The starting design was a 77-residue minibinder with three helices, modelled against a bacterial VOC family protein.

Target sequence: MGKTIILAIKTAFENLEDSPLQVFPKSVNGSKIGKEGRIRNLSDGGKYNMLRSMMQVFVKNSMEAVALYQKAFDAELLCAYPDGSGCYMHSELNAYGQILAVSEISEDVTIGNTMMFCFHLGEGHENQIQKAYEVLKEGASNDTPVGPCDYSPCQFKLIDKFGVCWCLFV

Starting design: SYKERIKELIRELNRVLYPLGPGSPDENVARAMAIIREILDLYEMADDIDEKLEQEIIEVLSLGLSILRRIRRERAQ

In silico complex, binder last:
Amino acid sequence: MGKTIILAIKTAFENLEDSPLQVFPKSVNGSKIGKEGRIRNLSDGGKYNMLRSMMQVFVKNSMEAVALYQKAFDAELLCAYPDGSGCYMHSELNAYGQILAVSEISEDVTIGNTMMFCFHLGEGHENQIQKAYEVLKEGASNDTPVGPCDYSPCQFKLIDKFGVCWCLFV
Amino acid sequence: SYKERIKELIRELNRVLYPLGPGSPDENVARAMAIIREILDLYEMADDIDEKLEQEIIEVLSLGLSILRRIRRERAQ
């Protein structure tokens, strides 16, 4: 299976090598079709003075972390920069419309107490809260299981197995 | 071995790809393309690439191709 995919990549790359492109702009008379198509979310920056924003975590065993977050948040892997040793030097996920960046760290991890990532999903998304909790709770600490709190009928909090602090609520 | 050389090239390609954009010098674009070519050549010669390394090859080459296509598209505008 992988050989078929790599052959397709090779073919596309060879077409790229063999197709010189002119460097000057082609904007006159040109259609503007093909310049758009970015998926918009709050990480996009939109009308604000930035190109985009992201939540970034530094973890050990980043490929495992990415797989965990894909399962927990139904996240789409947008890009990955593997390091050749079974880890991601850097990666980016789309989690509920927010870019979540996951990068490998080589130093010892220190869990602080001043940061927490929050996803406020809103009413009607209780199943997503429950799914994320069931996936993330393995190896987690300091967890507040799914249930009501002062400001939401459905919330959980925890520190996951990679040391990342989460709060998800409706 | 071919396997260990491929792992080294994946690391180097990612270092080259990370800062790469339409404003990058032509030599940086050429370097990325040369590394991709070498990974592809080594992959064809190797007969012991495990599934994990094969997935990493797919990921880095797919990323590289996407970035290079974007650069060519944007430079053509």
């Amino acid at each position: 299976m992988g050989k078929t995919i790599i052959l397709a990549i090779k073919t596309a790359f060879e077409n790229l090598e063999d197709s010189p492109l002119q460097v000057f702009p082609k904007s006159v008379n040109g259609s503007k079709i093909g310049k758009e198509g970015r998926i918009r979310n709050l990480s996009d920056g939109g009308k604000y003075n930035m190109l985009r924003s992201m939540m970034q975590v530094f973890v050990k065993n980043s490929m495992e972390a990415v797989a965990l977050y894909q399962k927990a948040f139904d996240a789409e892997l947008l890009c990955a920069y593997p390091d050749g040793s079974g880890c991601y030097m850097h990666s980016e996920l789309n989690a509920y419309g927010q870019i979540l960046a996951v990068s490998e760290i080589s130093e010892d991890v220190t869990i602080g107490n001043t940061m927490m990532f929050c996803f406020h999903l809103g009413e009607g998304h209780e199943n997503q809260i429950q799914k994320a909790y069931e996936v993330l709770k393995e190896g987690a600490s300091n967890d507040t299981p799914v249930g009501p709190c002062d400001y939401s009928p459905c919330q959980f909090k925890l520190i996951d197995k990679f040391g990342v602090c989460w709060c998800l609520f409706v | 071995s071919y396997k260990e050389r491929i792992k080294e090239l994946i690391r180097e390609l990612n270092r080259v790809l990370y800062p790469l954009g339409p404003g990058s010098p032509d030599e940086n674009v050429a370097r990325a393309m040369a590394i991709i070519r070498e990974i592809l050549d080594l992959y064809e010669m190797a007969d012991d690439i495990d599934e994990k390394l094969e997935q990493e090859i797919i990921e880095v080459l797919s990323l590289g191709l996407s970035i290079l296509r974007r650069i060519r598209r944007e430079r053509a505008q």

Binder helix 1 lay against target residues Tyr81 to Gly84. Helix 2 followed the target's N-terminal helix, covering its Phe13 and forming salt bridges with its Lys10, Glu14 and Glu17. Helix 3 touched both regions. All structures and binding effects were computed from modelled interfaces, not measured. Each design was compared with the template, the best sequence up to that point. Replacements refer to binder positions, and target residues are identified as such.

Y18W+R69Y left predicted affinity about unchanged. Tyr18 had contacted target Tyr81, and the larger Trp18 also reached target Met89 and His90. Arg69 had only grazed the target helix, whereas Tyr69 packed there and hydrogen-bonded to target Asn15 and the Ala12 backbone. The pose shifted, however, and Arg72 lost its bond to the target Leu16 backbone. The starting design remained the template.

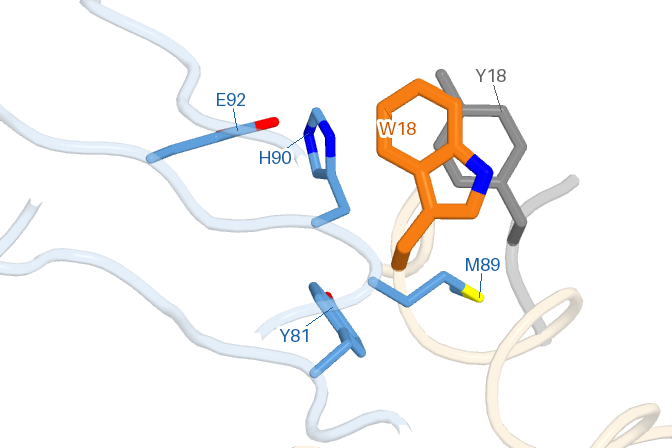
Y18W with target Tyr81, Met89, His90 and Glu92, showing the old side chain in gray, the new one in orange and the target in blue. Only one of the repeated predictions is pictured each time, with dashes for its possible hydrogen bonds; only those that persist from model to model count as bonds in the text.

In the V60I+L61F variant, the modelled interaction was weakened, and no reliable pose emerged. Val60 had rested on target Pro82, and Leu61 on target Ile9. Both replacements added bulk, which may have crowded helix 3 against the target. Neither was kept.

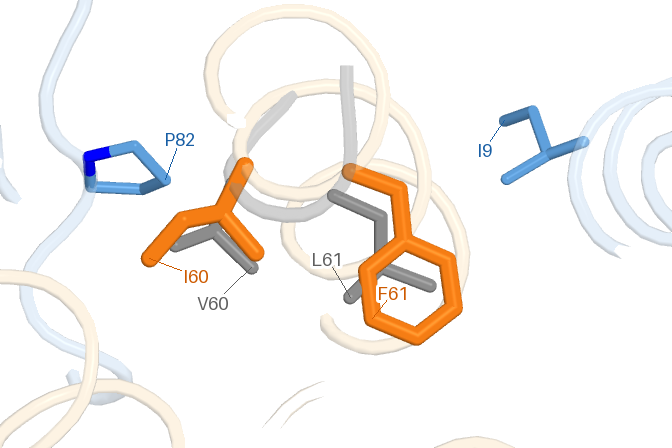
V60I+L61F with target Ile9 and Pro82.

L63T+R75H was a predicted improvement for binding. Leu63 had packed against target Tyr81. Thr63 retained that contact, reached target Cys79 and hydrogen-bonded to the target Ala80 backbone, as suits a small hydroxyl side chain beside a strand. Arg75 had lacked a stable contact and His75 only brushed target Leu21, so Thr63 seemed the likelier contributor, although it was not tested alone. This design became the template.

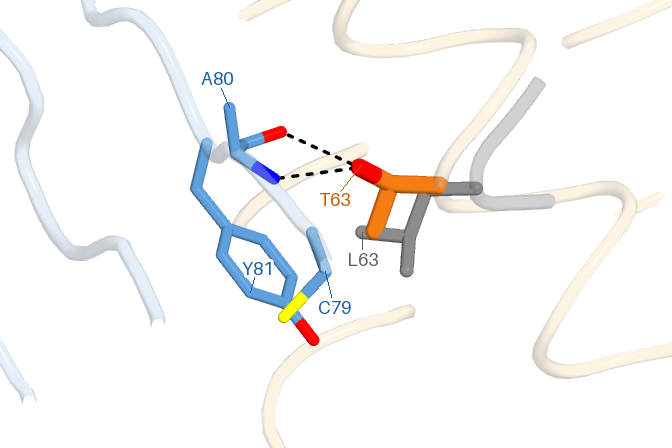
L63T with target Cys79, Ala80 and Tyr81.

For N14Q+R72Q, computed affinity was far lower than the template's, and the binder could not be placed reliably. Asn14 had hydrogen-bonded to the target Pro82 backbone, and Arg72 to the backbone of target Leu16 and Ser19. Lengthening the first side chain and shortening the second may have disrupted both anchors. The pair was discarded.

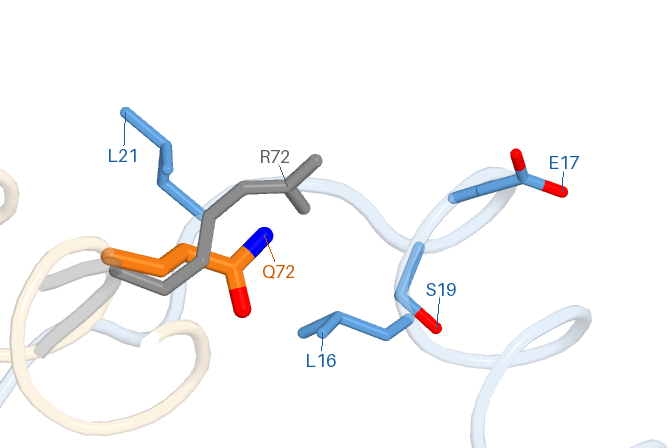
R72Q, laid onto the template's pose, with target Leu16, Glu17, Ser19 and Leu21.

E59R+L61Y sharply lowered predicted affinity and gave no dependable pose. Glu59 had packed on target Pro82 and hydrogen-bonded to target Tyr88, and arginine reversed its charge. Tyr61, like Phe61 earlier, put a ring at the position facing target Ile9, suggesting that room there was limited. The template stood.

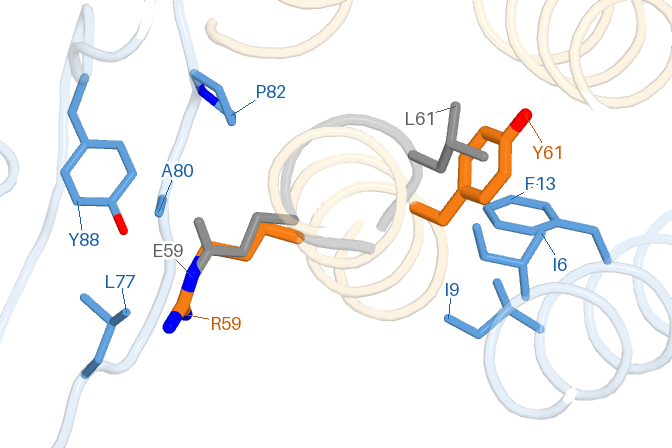
E59R+L61Y with target residues including Ile9, Pro82 and Tyr88.

With R11E+R72Q, the interaction was predicted to weaken, and the design was rejected. Arg11 had lightly touched target Asp83, while Glu11, sharing that residue's charge, made no lasting contact. Gln72 still packed against target Leu16 and Leu21 but lacked arginine's backbone hydrogen bonds. Glu56 also lost its bond to target Gly84. Because Gln72 allowed a pose here, Gln14 may have deepened the earlier loss.

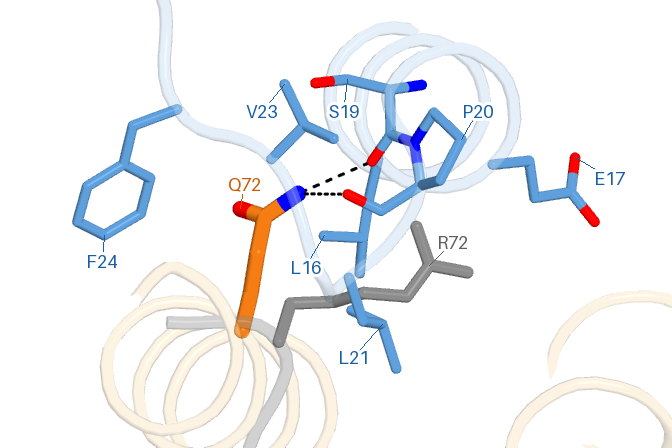
R72Q with target residues including Leu16, Ser19 and Leu21.

L40F+T63L was a major setback for predicted binding, leaving the pose unresolved. Leu40 had lain against target Lys10 and Phe13, where a rigid ring may not have fitted. Restoring Leu63 removed the hydroxyl that had bonded to target Ala80, but leucine had been tolerated in the starting design, which cast suspicion on Phe40. Both were dropped.

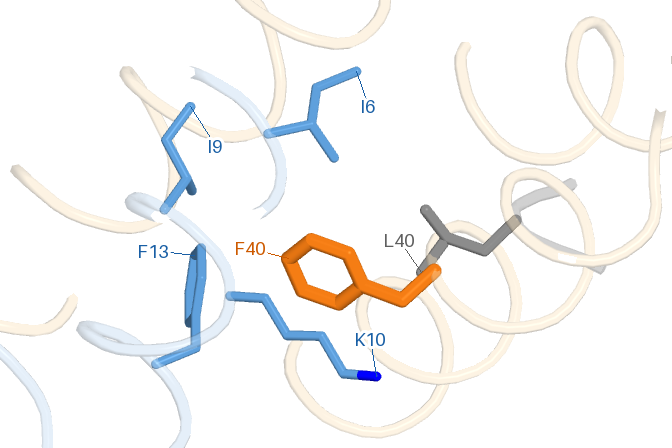
L40F with target Ile6, Ile9, Lys10 and Phe13.

Relative to the template, I58V+I67Q had much lower modelled affinity and no trustworthy placement. Ile58 had packed against target Gly2, Ile5 and Ile6, while Ile67 had just touched target Tyr81. Trimming one hydrophobic side chain and making the other polar plausibly loosened helix 3, but the effects could not be separated. The template was retained.

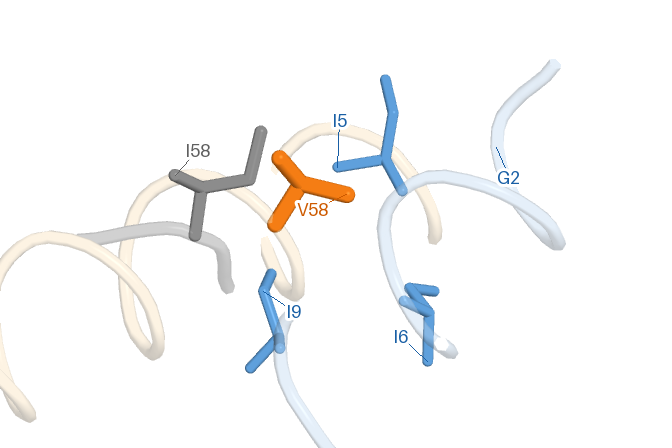
I58V with target Gly2, Ile5, Ile6 and Ile9.

R37Y+R73L kept predicted affinity roughly level. Arg37 had packed on target Phe13 and formed a salt bridge with target Glu17. Tyr37 instead packed on that glutamate and hydrogen-bonded to the backbone of target Phe13 and Glu14, perhaps an even exchange. Leu73 gave up the contact Arg73 had made with target Phe24. Neither replacement was carried forward.

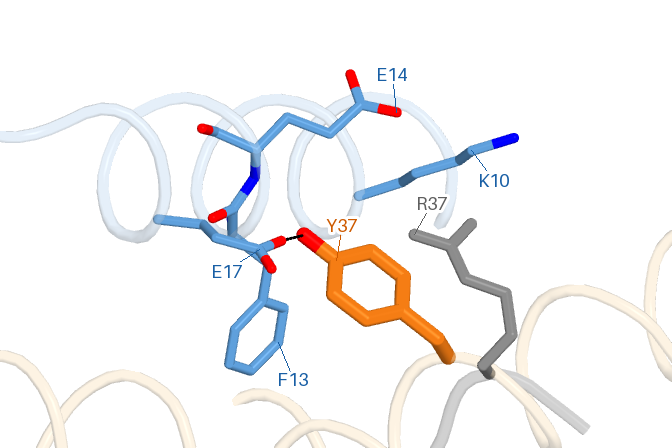
R37Y with target Lys10, Phe13, Glu14 and Glu17.

In the Y43F+S62W variant, the computed interaction was weaker. Phe43 packed on target Lys3 and Ile6 as Tyr43 had, and Trp62, despite its size, only skimmed target Ile9, as Ser62 had. Glu44 lost its packing on target Lys10, but other contacts appeared, so the decline had no clear structural explanation. The design was set aside.

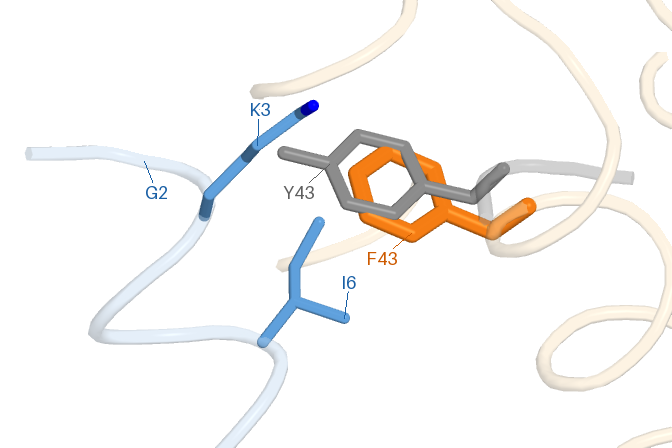
Y43F with target Gly2, Lys3 and Ile6.

Y43D+E56M was a large setback for expected binding, and no convincing pose was found. Aspartate removed the ring that had covered target Lys3 and Ile6. Methionine removed the Glu56 carboxylate, which had hydrogen-bonded to the backbone of target Gly84 and Gly86 despite the like charge of nearby target Asp83. Either loss could have been responsible, and the template was unchanged.

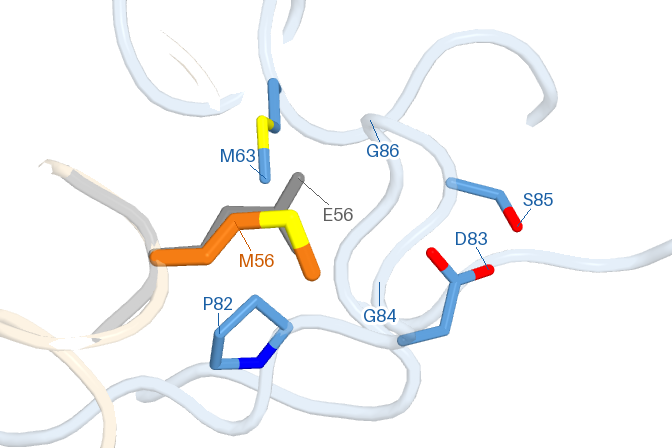
E56M, laid onto the template's pose, with target Met63 and Pro82 to Gly86.

For E54D+E56Q, predicted affinity fell below the template's. Asp54 preserved the contact of Glu54 with target Gly2. Gln56 still packed on target Pro82 and Gly84 and avoided the like-charge pairing, but lost the backbone hydrogen bonds and the contact with target Met63. This suggested that the glutamate's bonds to the loop outweighed any repulsion. The pair was not adopted.

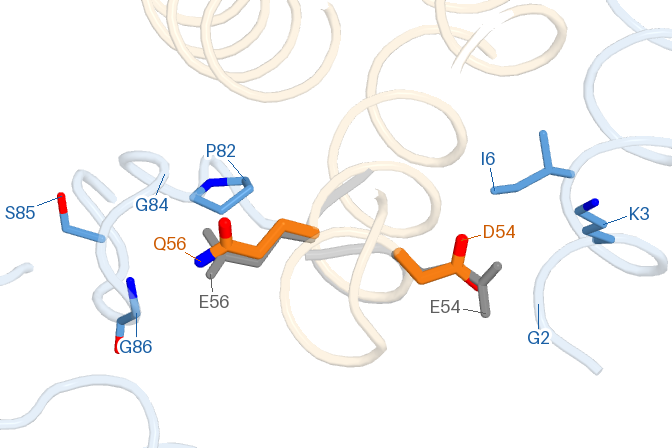
E54D+E56Q with target residues including Gly2, Pro82, Gly84 and Gly86.

N14S+L61Q raised predicted affinity substantially. Ser14 kept the contact with target Tyr81 and the bond to the target Pro82 backbone, giving up only the contact Asn14 had made with target Met89. Gln61 packed on target Ile9 as Leu61 had. Elsewhere, Ile10 gained contacts with target Pro82 and Gly84, and Glu59 traded target Pro82 for Leu77. A shorter residue at 14 and a slender one at 61 may have allowed closer seating, though neither was isolated and the contacts only partly explained the gain. This design became the template.

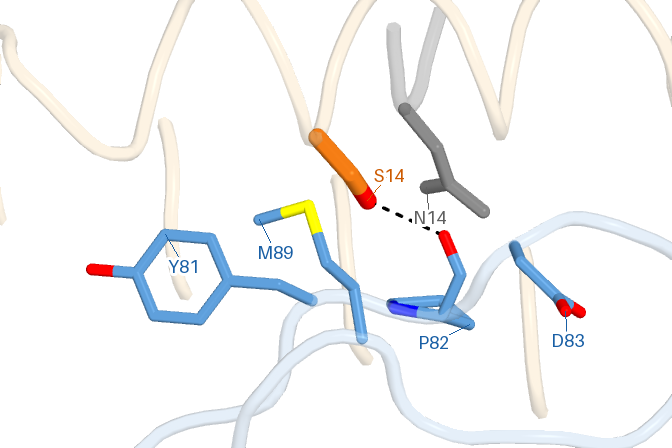
N14S with target Tyr81, Pro82, Asp83 and Met89.

With E59F+R69F, the modelled interaction was greatly weakened. Phe59 packed on target Leu77, Ala80 and Tyr88 as Glu59 had, but could not hydrogen-bond to the tyrosine. Phe69 exchanged a glancing contact with target Ala12 for packing on target Leu16, and Ile57 lost target Ile6. Since a ring at 69 had been tolerated earlier, losing Glu59 was the more likely cause. The design was discarded.

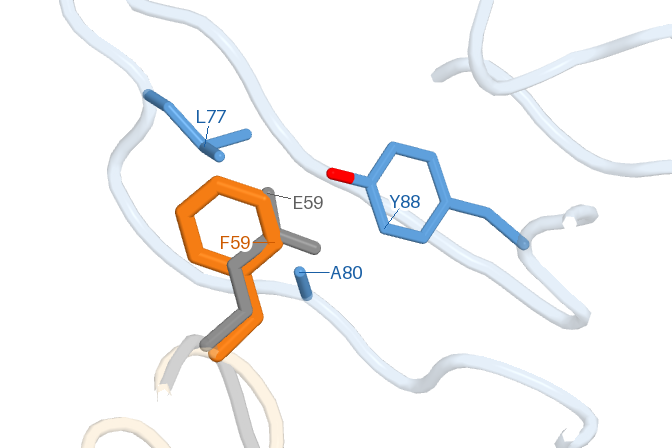
E59F with target Leu77, Ala80 and Tyr88.

Y18N+L65M was a predicted setback for binding. Tyr18 had packed against target Tyr81, Met89 and His90, which the smaller Asn18 scarcely reached. Met65 kept the contacts of Leu65 with target Ala12 and Phe13 but exchanged target Ile9 for Leu16. Together with the tolerance of Trp18, this suggested that position 18 benefited from an aromatic ring. Neither replacement was kept.

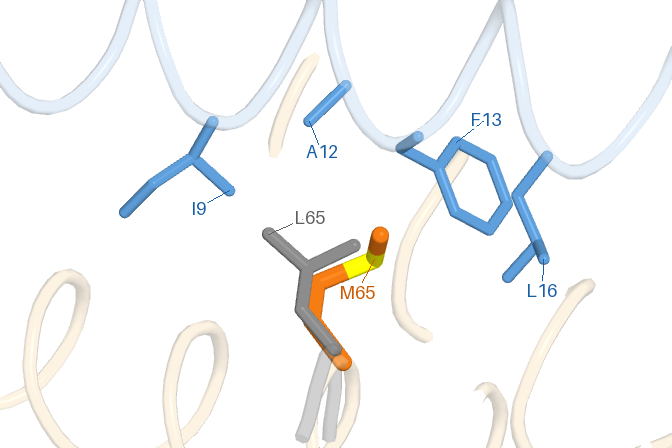
L65M with target Ile9, Ala12, Phe13 and Leu16.

The best design overall was N14S+L61Q+L63T+R75H, which had a confidently modelled interface and far better predicted binding than the starting design.

Final design: SYKERIKELIRELSRVLYPLGPGSPDENVARAMAIIREILDLYEMADDIDEKLEQEIIEVQSTGLSILRRIRREHAQ

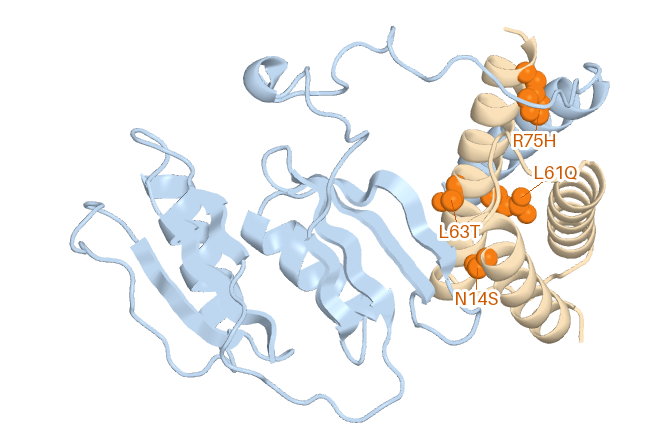
The final complex, with the target in pale blue, the binder in pale orange and the side chains that differ from the start as orange spheres.

Overall, the predictions favored well-sized polar side chains that bonded to the target backbone: Ser14 to target Pro82, Thr63 to target Ala80, Glu56 to the target Gly84 loop, and Arg72 to target Leu16 and Ser19. They also favored Glu59 beside target Tyr88 and an aromatic residue at 18 against target Tyr81, Met89 and His90. Along the target's N-terminal helix, the preferred surface combined hydrophobic packing from Leu40, Tyr43, Ile58 and Leu65 with the flexible Gln61.

The predictions disfavored designs with rings at 40 or 61, a longer side chain at 14, a shorter one at 58, or loss of Glu56, Glu59 or Arg72. Positions 37, 69 and 73 appeared more tolerant, but added contacts alone did not ensure a predicted gain. Because every design carried paired replacements, these preferences for individual positions remained inferences.